# Side-chain replacements in a minibinder against a HEPN domain protein

The target was a MAE-28990/MAE-18760-like HEPN domain-containing protein from Flavobacteriales, possibly represented here by a single domain.

Target sequence: MQQTKRILEERSTEIDSYFCYISSVENNTDMTVYKILKANILLMLYNCIEAVVSSSVDAIRNNIHKDSSVDFNCLKTEIKKQIIKDLRQNISPEDFIRLCTEISRDVIKLSFKKENISKGNIDREVISSLAMVYGFNIKNSNYEETAHGNTLEIIKDKRNDLAHGLFSFAEIGKDYSTTELGKLKDQTIKYLVFVVREIELYLSNKLYIHN

The starting binder was a three-helix protein of 73 residues.

Starting sequence: SIPPNMLVPVFLLKLRPKADPIARRLRRKYRRGEINEKQLRRRLDTEGAITDDQLAQFERFLAISQEWLRRNQ

This is the structural model for those sequences.
């Protein structure tokens, strides 16, 4: 989780610096250009969400893989099913033959070597699905600060609108005030901090092991 | 006794999503022409569930393989 915490800190600092800059020039920037600057924060927020979530999943998988007290039989049922699903989708015949010759040692490693989250669609629902599969808890977020992650859907949708060319940057940027973007930024970053903290507790308590 | 690698094709076939409700619905869509064969294969691989029976079969495969390895050390 140290890598994930570093990513979150670096990206949130970058986003805050950018937001402070555009706020400082709002009254001295051409209106059309300023709308483009506003829309760009939505892309920066989405890139932060995707980087943090991807790094968090990698951290979960790496910690399970490195835990010498764990074999396949010790894992929660949903983790077992995910391992089998990954093997079904991703294993080469050569890897499967090797699994058969090294069975007690490599099942988790063979499953966890591939990325398996949907990029470009990460929102609160995806994080909730990951929480159900891996067994970490996200129900205790502070609504006033994080909107329970509901802001992430807005960020995902607007990033997709911009990325697919459905709307220009100025068209998206006109729909949001600088104050509204500041609120979206704060809610998004605080939710990601909450999720990372909960995953740290989950790994520390080895909640990936069945009772 | 049969070495575990001779069972590999059988276990791969048993892990494929066959009779679950999602697989049945997708196969009906294919028969109706609503999706093509490429879409059917892709969606079976991504949407097909792992059932409790498939998990139990995989666990039996691991146990058989571990016993064979122990005997042949």
């Amino acid at each position: 989780m140290q890598q994930t915490k570093r990513i979150l800190e670096e990206r949130s600092t970058e986003i805050d610096s950018y937001f402070c800059y555009i706020s400082s020039v709002e009254n001295n920037t051409d209106m059309t250009v300023y709308k483009i600057l506003k829309a760009n924060i939505l892309l920066m927020l989405y890139n932060c969400i995707e980087a943090v979530v991807s790094s968090s999943v990698d951290a979960i998988r790496n910690n399970i893989h490195k835990d010498s007290s764990v074999d396949f039989n010790c894992l929660k049922t949903e983790i077992k099913k995910q391992i089998i699903k990954d093997l079904r989708q991703n294993i080469s015949p050569e890897d499967f033959i090797r699994l058969c010759t090294e069975i007690s040692r490599d099942v988790i490693k063979l499953s966890f070597k591939k990325e398996n989250i949907s990029k470009g669609n990460i929102d609160r629902e995806v994080i909730s699905s990951l929480a159900m599969v891996y067994g970490f808890n996200i129900k205790n977020s502070n609504y006033e600060e994080t909107a329970h992650g509901n802001t992430l859907e807005i960020i995902k949708d607007k990033r997709n609108d911009l990325a697919h060319g459905l709307f220009s940057f100025a068209e998206i940027g006109k729909d949001y005030s600088t104050t509204e973007l500041g609120k979206l930024k704060d809610q998004t970053i605080k939710y990601l901090v909450f999720v990372v903290r909960e995953i740290e507790l989950y790994l520390s308590n080895k909640l990936y092991i069945h009772n | 006794s049969i070495p575990p690698n001779m069972l590999v094709p059988v276990f791969l076939l048993k892990l494929r999503p066959k009779a679950d409700p999602i697989a049945r619905r997708l196969r009906r869509k294919y028969r109706r022409g609503e999706i093509n064969e490429k879409q059917l294969r892709r969606r079976l691989d991504t949407e097909g569930a792992i059932t409790d029976d498939q998990l139990a079969q995989f666990e039996r495969f691991l146990a058989i393989s571990q016993e064979w390895l122990r005997r042949n050390q």

The site was mostly helical. It offered a nonpolar surface formed by target Phe72, Ile84, Leu87, Phe96, Ile103 and Val107, alongside the basic target residues Lys80, Lys81, Lys85 and Arg88. The binder met it with all three helices and the loop before helix 3.

All structures and outcomes described here were computed, and none was tested experimentally. Each variant was built from the current lead, the best design up to that point, and compared with it.

## Arg41→Glu

Arg41, in binder helix 2, had no persistent contact with the target. After its replacement by glutamate, the binder showed a large predicted gain in affinity, and the variant became the current lead.

Glu41 made no lasting contact either, but the binder shifted. Its Phe11 settled against target Ile84, and its Ser65 and Gln66 hydrogen-bonded to target Ser104. Binder Leu15 lost a backbone hydrogen bond to target Arg88, and binder Leu55 left target Ile84. Reversing a positive charge may have suited this basic site, although no direct interaction accounted for the gain.

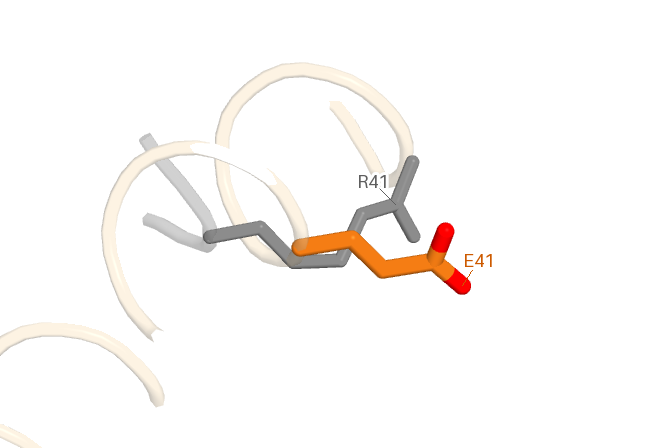
Arg41→Glu, with the old side chain gray and the new one orange; target residues, blue in close-ups, are too distant to appear here. Throughout, dashed lines are the polar contacts of just the one model drawn; some don't hold up in repeat predictions, and the text doesn't count them.

## Gly48→Leu

Gly48, in binder helix 2, formed a backbone hydrogen bond with target Arg88. Relative to the current lead, leucine here made the predicted interaction weaker, and it was not kept.

The backbone bond survived, but the leucine side chain found no partner. The binder moved, gaining packing on target Ile84 and Ile103 while losing its hydrogen bonds to target Ser104. The cost may have come from that movement.

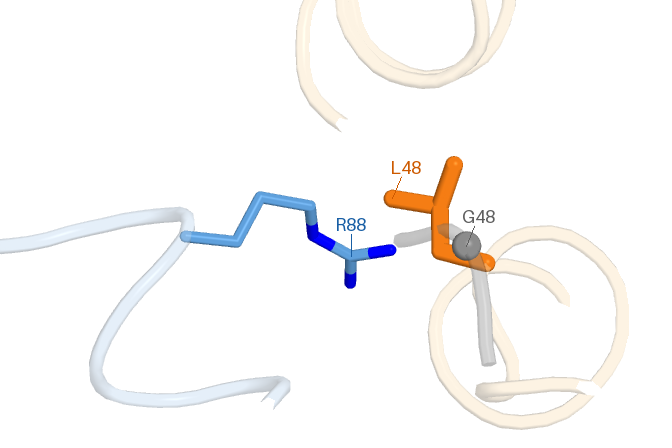
Gly48→Leu beside target Arg88.

## Phe11→Leu and Leu12→Met

In binder helix 1, Phe11 rested on target Ile84, and Leu12 on target Arg88 and Phe96. The doubly replaced variant was predicted to engage the target less strongly than the current lead did, and was set aside.

Leu11 only grazed target Phe96, while Met12 lay against target Pro93 and Phe96. Binder Leu15 took over the contact with target Ile84, but the hydrogen bonds to target Ser104 again disappeared. Altering the shapes of these nonpolar side chains probably reseated the binder less favorably.

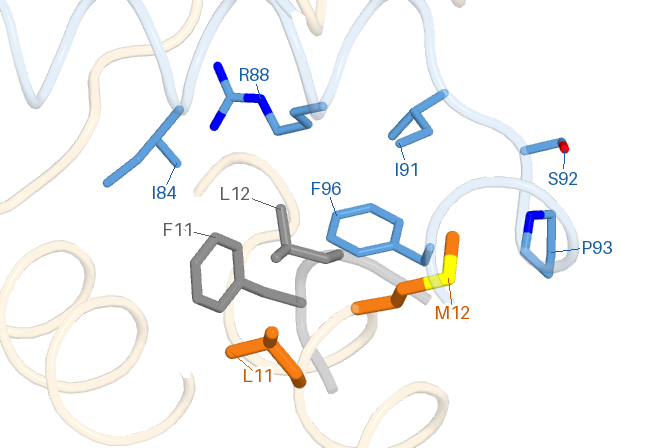
Phe11→Leu and Leu12→Met near target Ile84, Arg88, Pro93 and Phe96.

## Asn5→Ser, Leu15→Phe, Pro17→Arg and Phe58→Met

In binder helix 1, Asn5 brushed target Ile97 and Cys100, Leu15 lay against target Arg88, and Pro17 had no regular partner. Phe58, in binder helix 3, sat among target Phe72, Ile84, Leu87 and Val107. Predicted binding worsened sharply with these replacements, and the lead stood.

The variant could not be placed reliably on the target. Losing an aromatic ring from the nonpolar patch was a plausible cause, but its effect could not be separated from the other changes.

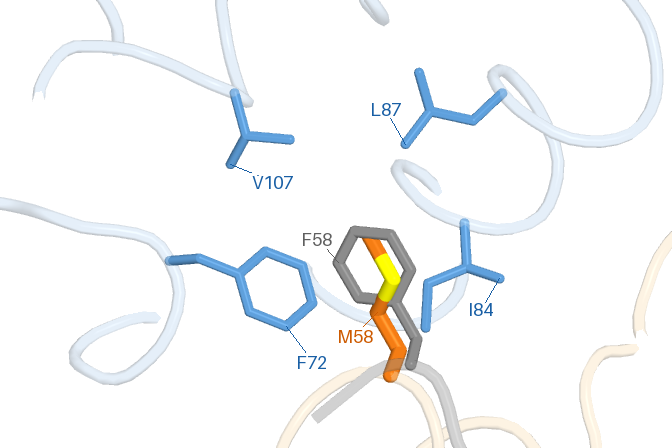
Phe58→Met among target Phe72, Ile84, Leu87 and Val107.

## Pro4→Thr and Leu15→Trp

Pro4, early in binder helix 1, lightly touched target Cys100 and Thr101, while binder Leu15 leaned on target Arg88. After both replacements, the binder was expected to bind far more loosely, so neither was retained.

No dependable bound arrangement emerged. Tryptophan may have been too bulky beside the target arginine, though removing the proline could also have mattered.

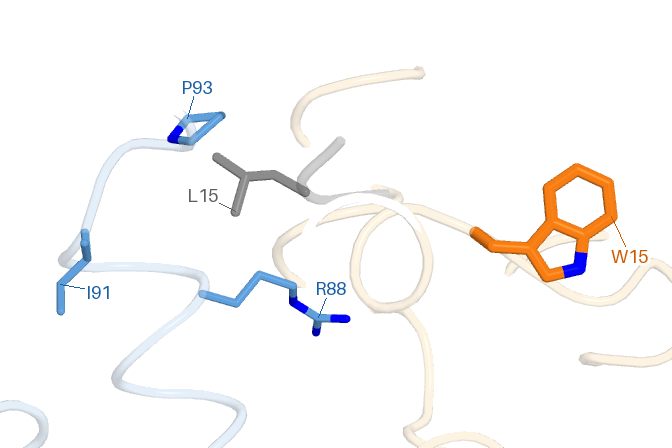
Leu15→Trp, overlaid on the lead's pose, near target Arg88, Ile91 and Pro93.

## Leu13→Met and Ile50→Lys

Leu13, in binder helix 1, contacted target Ile97. Ile50, in the binder loop before helix 3, nestled against target Lys81, Ile84 and Lys85. After these replacements, the binder showed a large predicted loss in affinity and was discarded.

Its position on the target became uncertain. Lysine side chains have hydrocarbon stems that an isoleucine can lie against, whereas another lysine brings a like charge. Repulsion at position 50 was therefore a reasonable suspect, although Met13 was not tested alone.

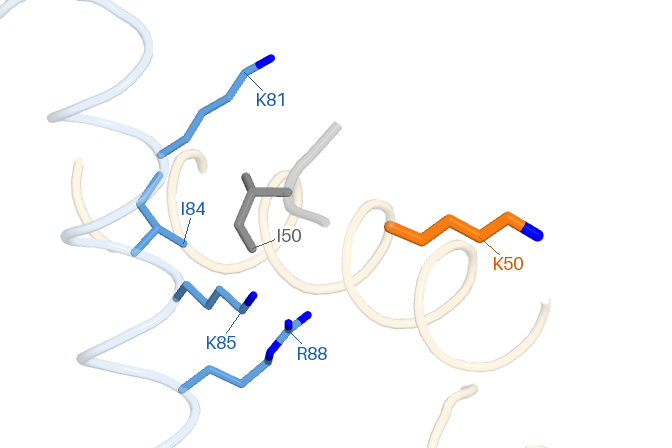
Ile50→Lys, overlaid on the lead's pose, near target Lys81, Ile84, Lys85 and Arg88.

## Asp45→Trp, Phe61→Thr, Leu69→Glu and Gln73→Tyr

Asp45, in binder helix 2, had a backbone hydrogen bond with target Arg88. In binder helix 3, Phe61 skimmed target Cys100, Ile103 and Ser104, and Leu69 met target Thr101 and Arg105. The binder's terminal Gln73 just reached target Arg105. Together, the replacements made the predicted interaction much weaker, and all were dropped.

No trustworthy complex was obtained. The set removed an acid near the target's basic residues and stripped nonpolar surface from helix 3, and either could have contributed.

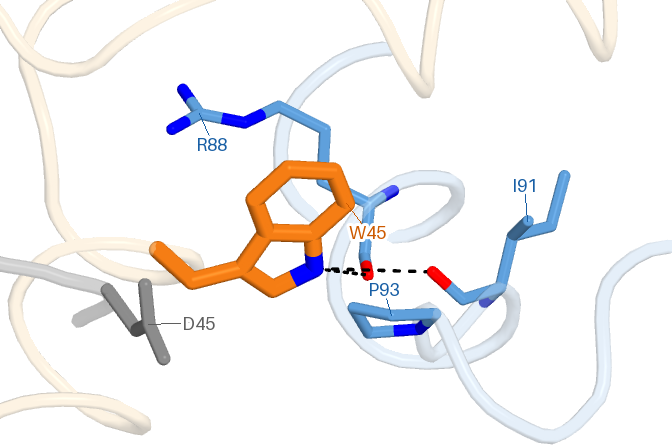
Asp45→Trp near target Arg88, Ile91 and Pro93.

## Ser65→Gln

Ser65, in binder helix 3, hydrogen-bonded to target Ser104. The glutamine variant was predicted to engage the target far less strongly than the current lead did, and was not adopted.

Gln65 instead lay against target Cys100 and bonded to its backbone. The binder shifted, its Gln66 leaving target Ser104 and its Phe11 leaving target Ile84. In this lead, the longer side chain apparently could not be accommodated without disturbing other contacts.

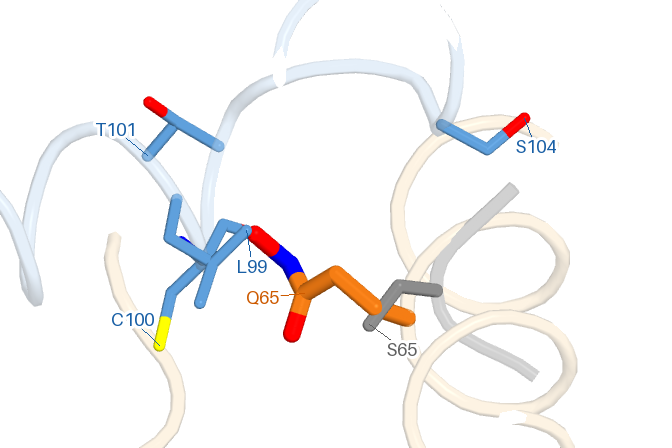
Ser65→Gln near target Leu99, Cys100, Thr101 and Ser104.

## Asn5→Gln, Ile50→Met, Phe58→Leu and Leu62→Gly

Binder Asn5 had only glancing contact with target Ile97 and Cys100. Binder Ile50 and Phe58 both bore on target Ile84 and its neighbors, and Leu62, in helix 3, lay on target Phe72. Predicted binding deteriorated greatly, leaving the lead unchanged.

The binding orientation was unresolved. Shrinking positions 58 and 62 probably left target Phe72 poorly covered, and glycine tends to destabilize helices, but no single replacement could be blamed.

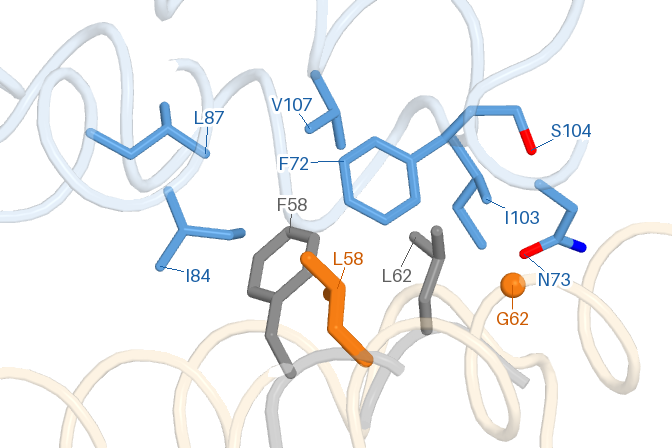
Phe58→Leu and Leu62→Gly near target Phe72, Ile84, Leu87, Ile103 and Val107.

## Asn5→His, Pro9→Leu, Lys38→Glu and Ser65→Gln

Binder Asn5 grazed target Ile97 and Cys100, and binder Ser65 bonded to target Ser104. Pro9 in binder helix 1 and Lys38 in helix 2 had no consistent partners. After these replacements, the binder was expected to bind more tightly, and all four passed into the new lead.

The pose changed. Leu9 covered target Phe96, Leu99 and Cys100, while His5 remained peripheral. Binder Met6 and Leu13 joined this patch as binder Val8 and Leu12 left target Phe96, the latter for target Leu87. Glu38 formed a salt bridge with target Lys156, despite lying near the like charges of target Asp123 and Asp157. Gln65 bonded to the backbone of target Leu99 and touched target Ile103.

The new packing and salt bridge may have driven the gain, though neither was isolated. Gln65, costly alone, was evidently tolerated in this altered setting.

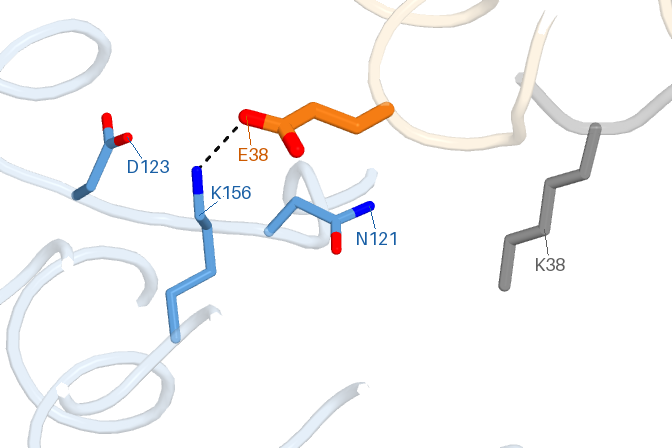
Lys38→Glu near target Asn121, Asp123 and Lys156, with the earlier binder overlaid on the new pose.

## Leu13→Tyr, Arg16→Asn, Glu37→Tyr and Gln73→Ile

In binder helix 1, Leu13 now rested on target Phe96, and Arg16 hydrogen-bonded to the backbone of target Arg88 and Ile91. Glu37, in binder helix 2, brushed target Asn121 and His164, and binder Gln73 was free. After the replacements, the binder showed a steep predicted loss in affinity and was rejected.

Tyr13 lost hold of the target, and Asn16 only grazed target Arg88. Tyr37 made marginal contact and Ile73 none that lasted. Binder Met6 and Ala19 also lost their packing. Asparagine was probably too short to reach the backbone groups that arginine had, one of several changes that loosened helix 1.

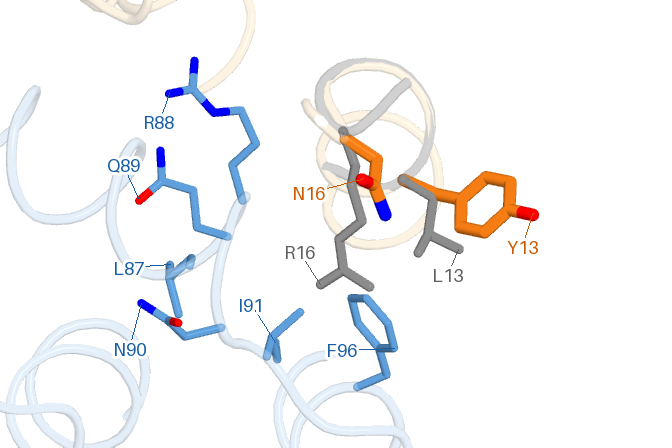
Leu13→Tyr and Arg16→Asn near target Leu87, Arg88, Ile91 and Phe96.

## Asp52→Asn and Leu62→Arg

In binder helix 3, Asp52 formed a salt bridge with target Lys81, and Leu62 contacted target Phe72 and Ile103. The two replacements made the predicted interaction weaker than the current lead's, and were not carried forward.

Asn52 kept a hydrogen bond to the lysine. Arg62 preserved the packing and added a salt bridge to target Asp71 and a hydrogen bond to target Asn73. The contacts alone did not explain the loss, which might reflect the cost of placing a charge against nonpolar residues.

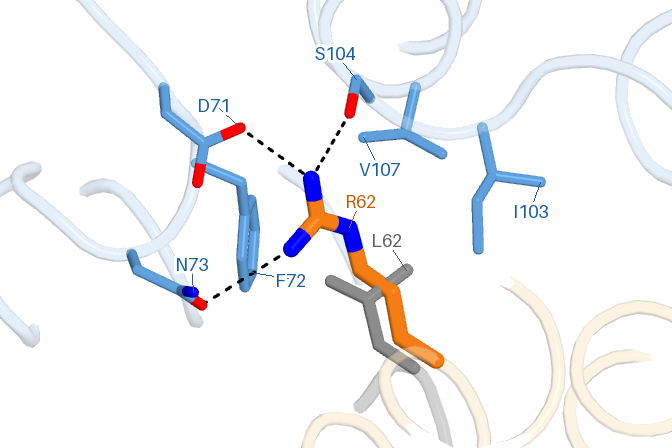
Leu62→Arg near target Asp71, Phe72, Asn73 and Ile103.

## Pro21→Arg and Thr46→Glu

Neither Pro21, in binder helix 1, nor Thr46, in helix 2, touched the target consistently. The variant carrying both replacements was predicted to engage the target more strongly, and it became the current lead.

Neither new side chain found a stable target partner. Binder Leu12 gained contact with target Ile91, but that had also happened in the preceding, less favorable variant. Arginine and glutamate suit helices better than proline and threonine, so the benefit may have arisen within the binder.

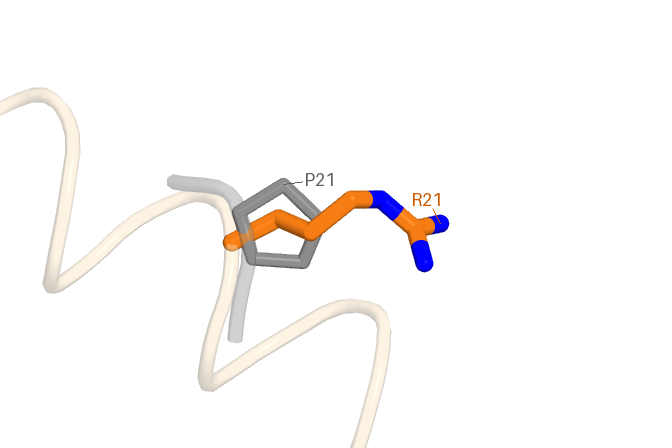
Pro21→Arg, with no target residue near enough to be shown.

## Gly48→Leu and Asp52→Pro

Binder Gly48 still had its backbone hydrogen bond with target Arg88, and binder Asp52 its salt bridge with target Lys81. Predicted binding held roughly steady with the two replacements, and the existing lead was retained.

Leu48 preserved the backbone bond, Pro52 scarcely reached the lysine, and binder Arg16 gained packing on target Arg88 and Ile91. The salt bridge thus appeared dispensable in this combination, and the earlier cost of Leu48 seemed to depend on context.

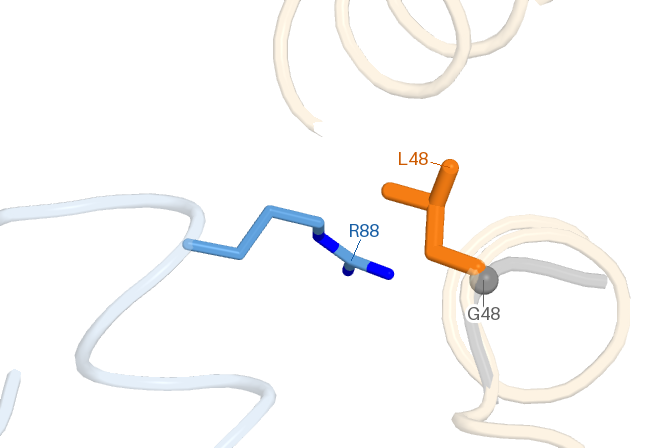
Gly48→Leu next to target Arg88.

## Ile50→Tyr

Binder Ile50 remained tucked against target Lys81, Ile84 and Lys85. With tyrosine in its place, the binder was expected to bind much more loosely, so isoleucine stayed.

Tyr50 still contacted target Ile84 and Lys85 and made a backbone hydrogen bond with target Lys81. However, binder Leu15 and Ala19 came away from target Arg88, and binder Leu55 from target Ile84. The larger ring probably propped neighboring surfaces apart.

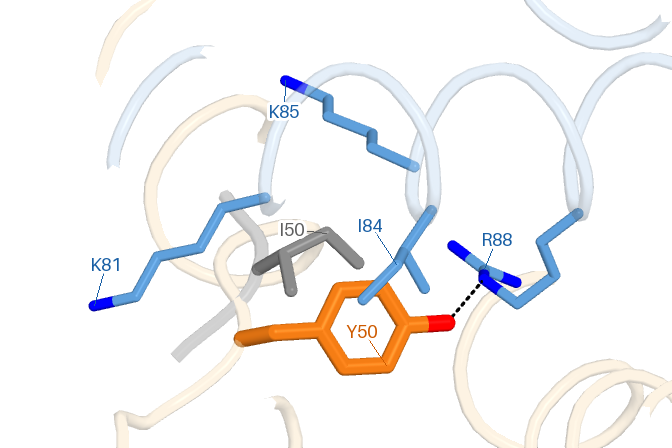
Ile50→Tyr among target Lys81, Ile84, Lys85 and Arg88.

## Ile50→Asp

The same binder isoleucine, lying against target Ile84 and the two target lysines, was next replaced by aspartate. The binder showed a large predicted loss in affinity, and the replacement was abandoned.

No bound position could be assigned with confidence. Although an acid might seem a natural partner for lysines, this result and the tyrosine result suggested that the spot required a compact nonpolar side chain.

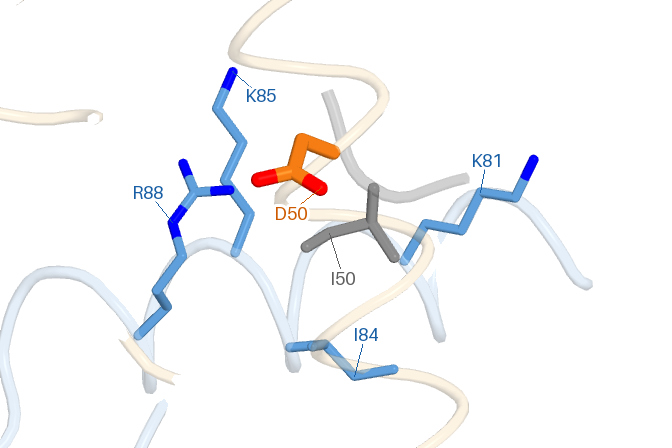
Ile50→Asp, overlaid on the lead's pose, near target Lys81, Ile84, Lys85 and Arg88.

## Leu9→Arg, Leu15→His, Phe58→Leu and Gln66→Glu

In binder helix 1, Leu9 covered target Phe96 and Cys100, and Leu15 met target Arg88. In binder helix 3, Phe58 contacted target Phe72 and Ile84, and Gln66 lay on target Ile103 and Ser104. These replacements made the predicted interaction far weaker, and none was kept.

The complex was too uncertain to interpret. Introducing charges against nonpolar surface while shrinking Phe58 probably harmed several parts of the interface at once.

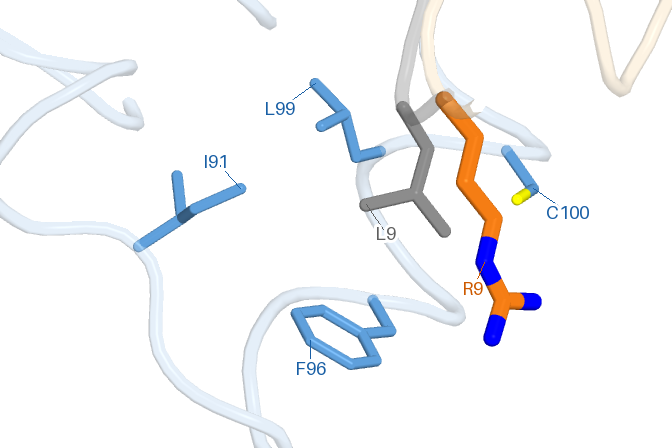
Leu9→Arg, overlaid on the lead's pose, near target Ile91, Phe96, Leu99 and Cys100.

## The resulting design

The best design carried Asn5→His, Pro9→Leu, Pro21→Arg, Lys38→Glu, Arg41→Glu, Thr46→Glu and Ser65→Gln. Its modelled interface was well defined, and its predicted binding far surpassed that of the starting design.

Final sequence: SIPPHMLVLVFLLKLRPKADRIARRLRRKYRRGEINEEQLERRLDEEGAITDDQLAQFERFLAIQQEWLRRNQ

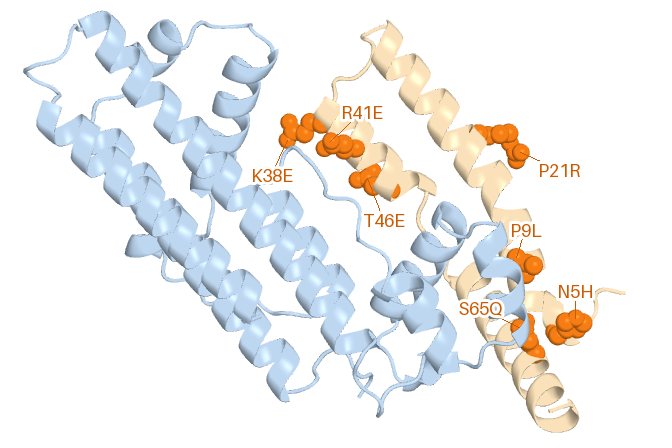
The final complex, with the target pale blue, the binder pale orange and the side chains that differ from the start as orange spheres.

## What the predictions favored

The predictions favored closely fitting nonpolar side chains at the center of the interface. The firmest evidence concerned binder Ile50, against target Lys81, Ile84 and Lys85, where tyrosine and aspartate were each very costly alone. Binder Leu55, Phe58 and Leu62 together covered target Phe72 and Ile84. On binder helix 1, Met6, Leu9 and Leu13 covered target Phe96 and Cys100, Leu12 met target Leu87 and Ile91, and Leu15 lay on target Arg88. Every variant that altered Leu15 or Phe58 fared badly, though always with other replacements present.

Around this center, the predictions favored acidic residues facing the target's lysines. In the final model, binder Glu38 paired with target Lys156, binder Asp45 with target Lys85 and Lys119, binder Asp52 with target Lys81, and binder Glu59 with target Lys80. Binder Glu41, the only replacement to help on its own, ultimately hydrogen-bonded to target Asn121. The long side chain of binder Arg16 and the glutamine at binder position 65 reached the target backbone, although the glutamine had been harmful alone.

The predictions argued against added bulk or charge at binder position 50 and, less directly, against charging or shrinking the other nonpolar contact residues.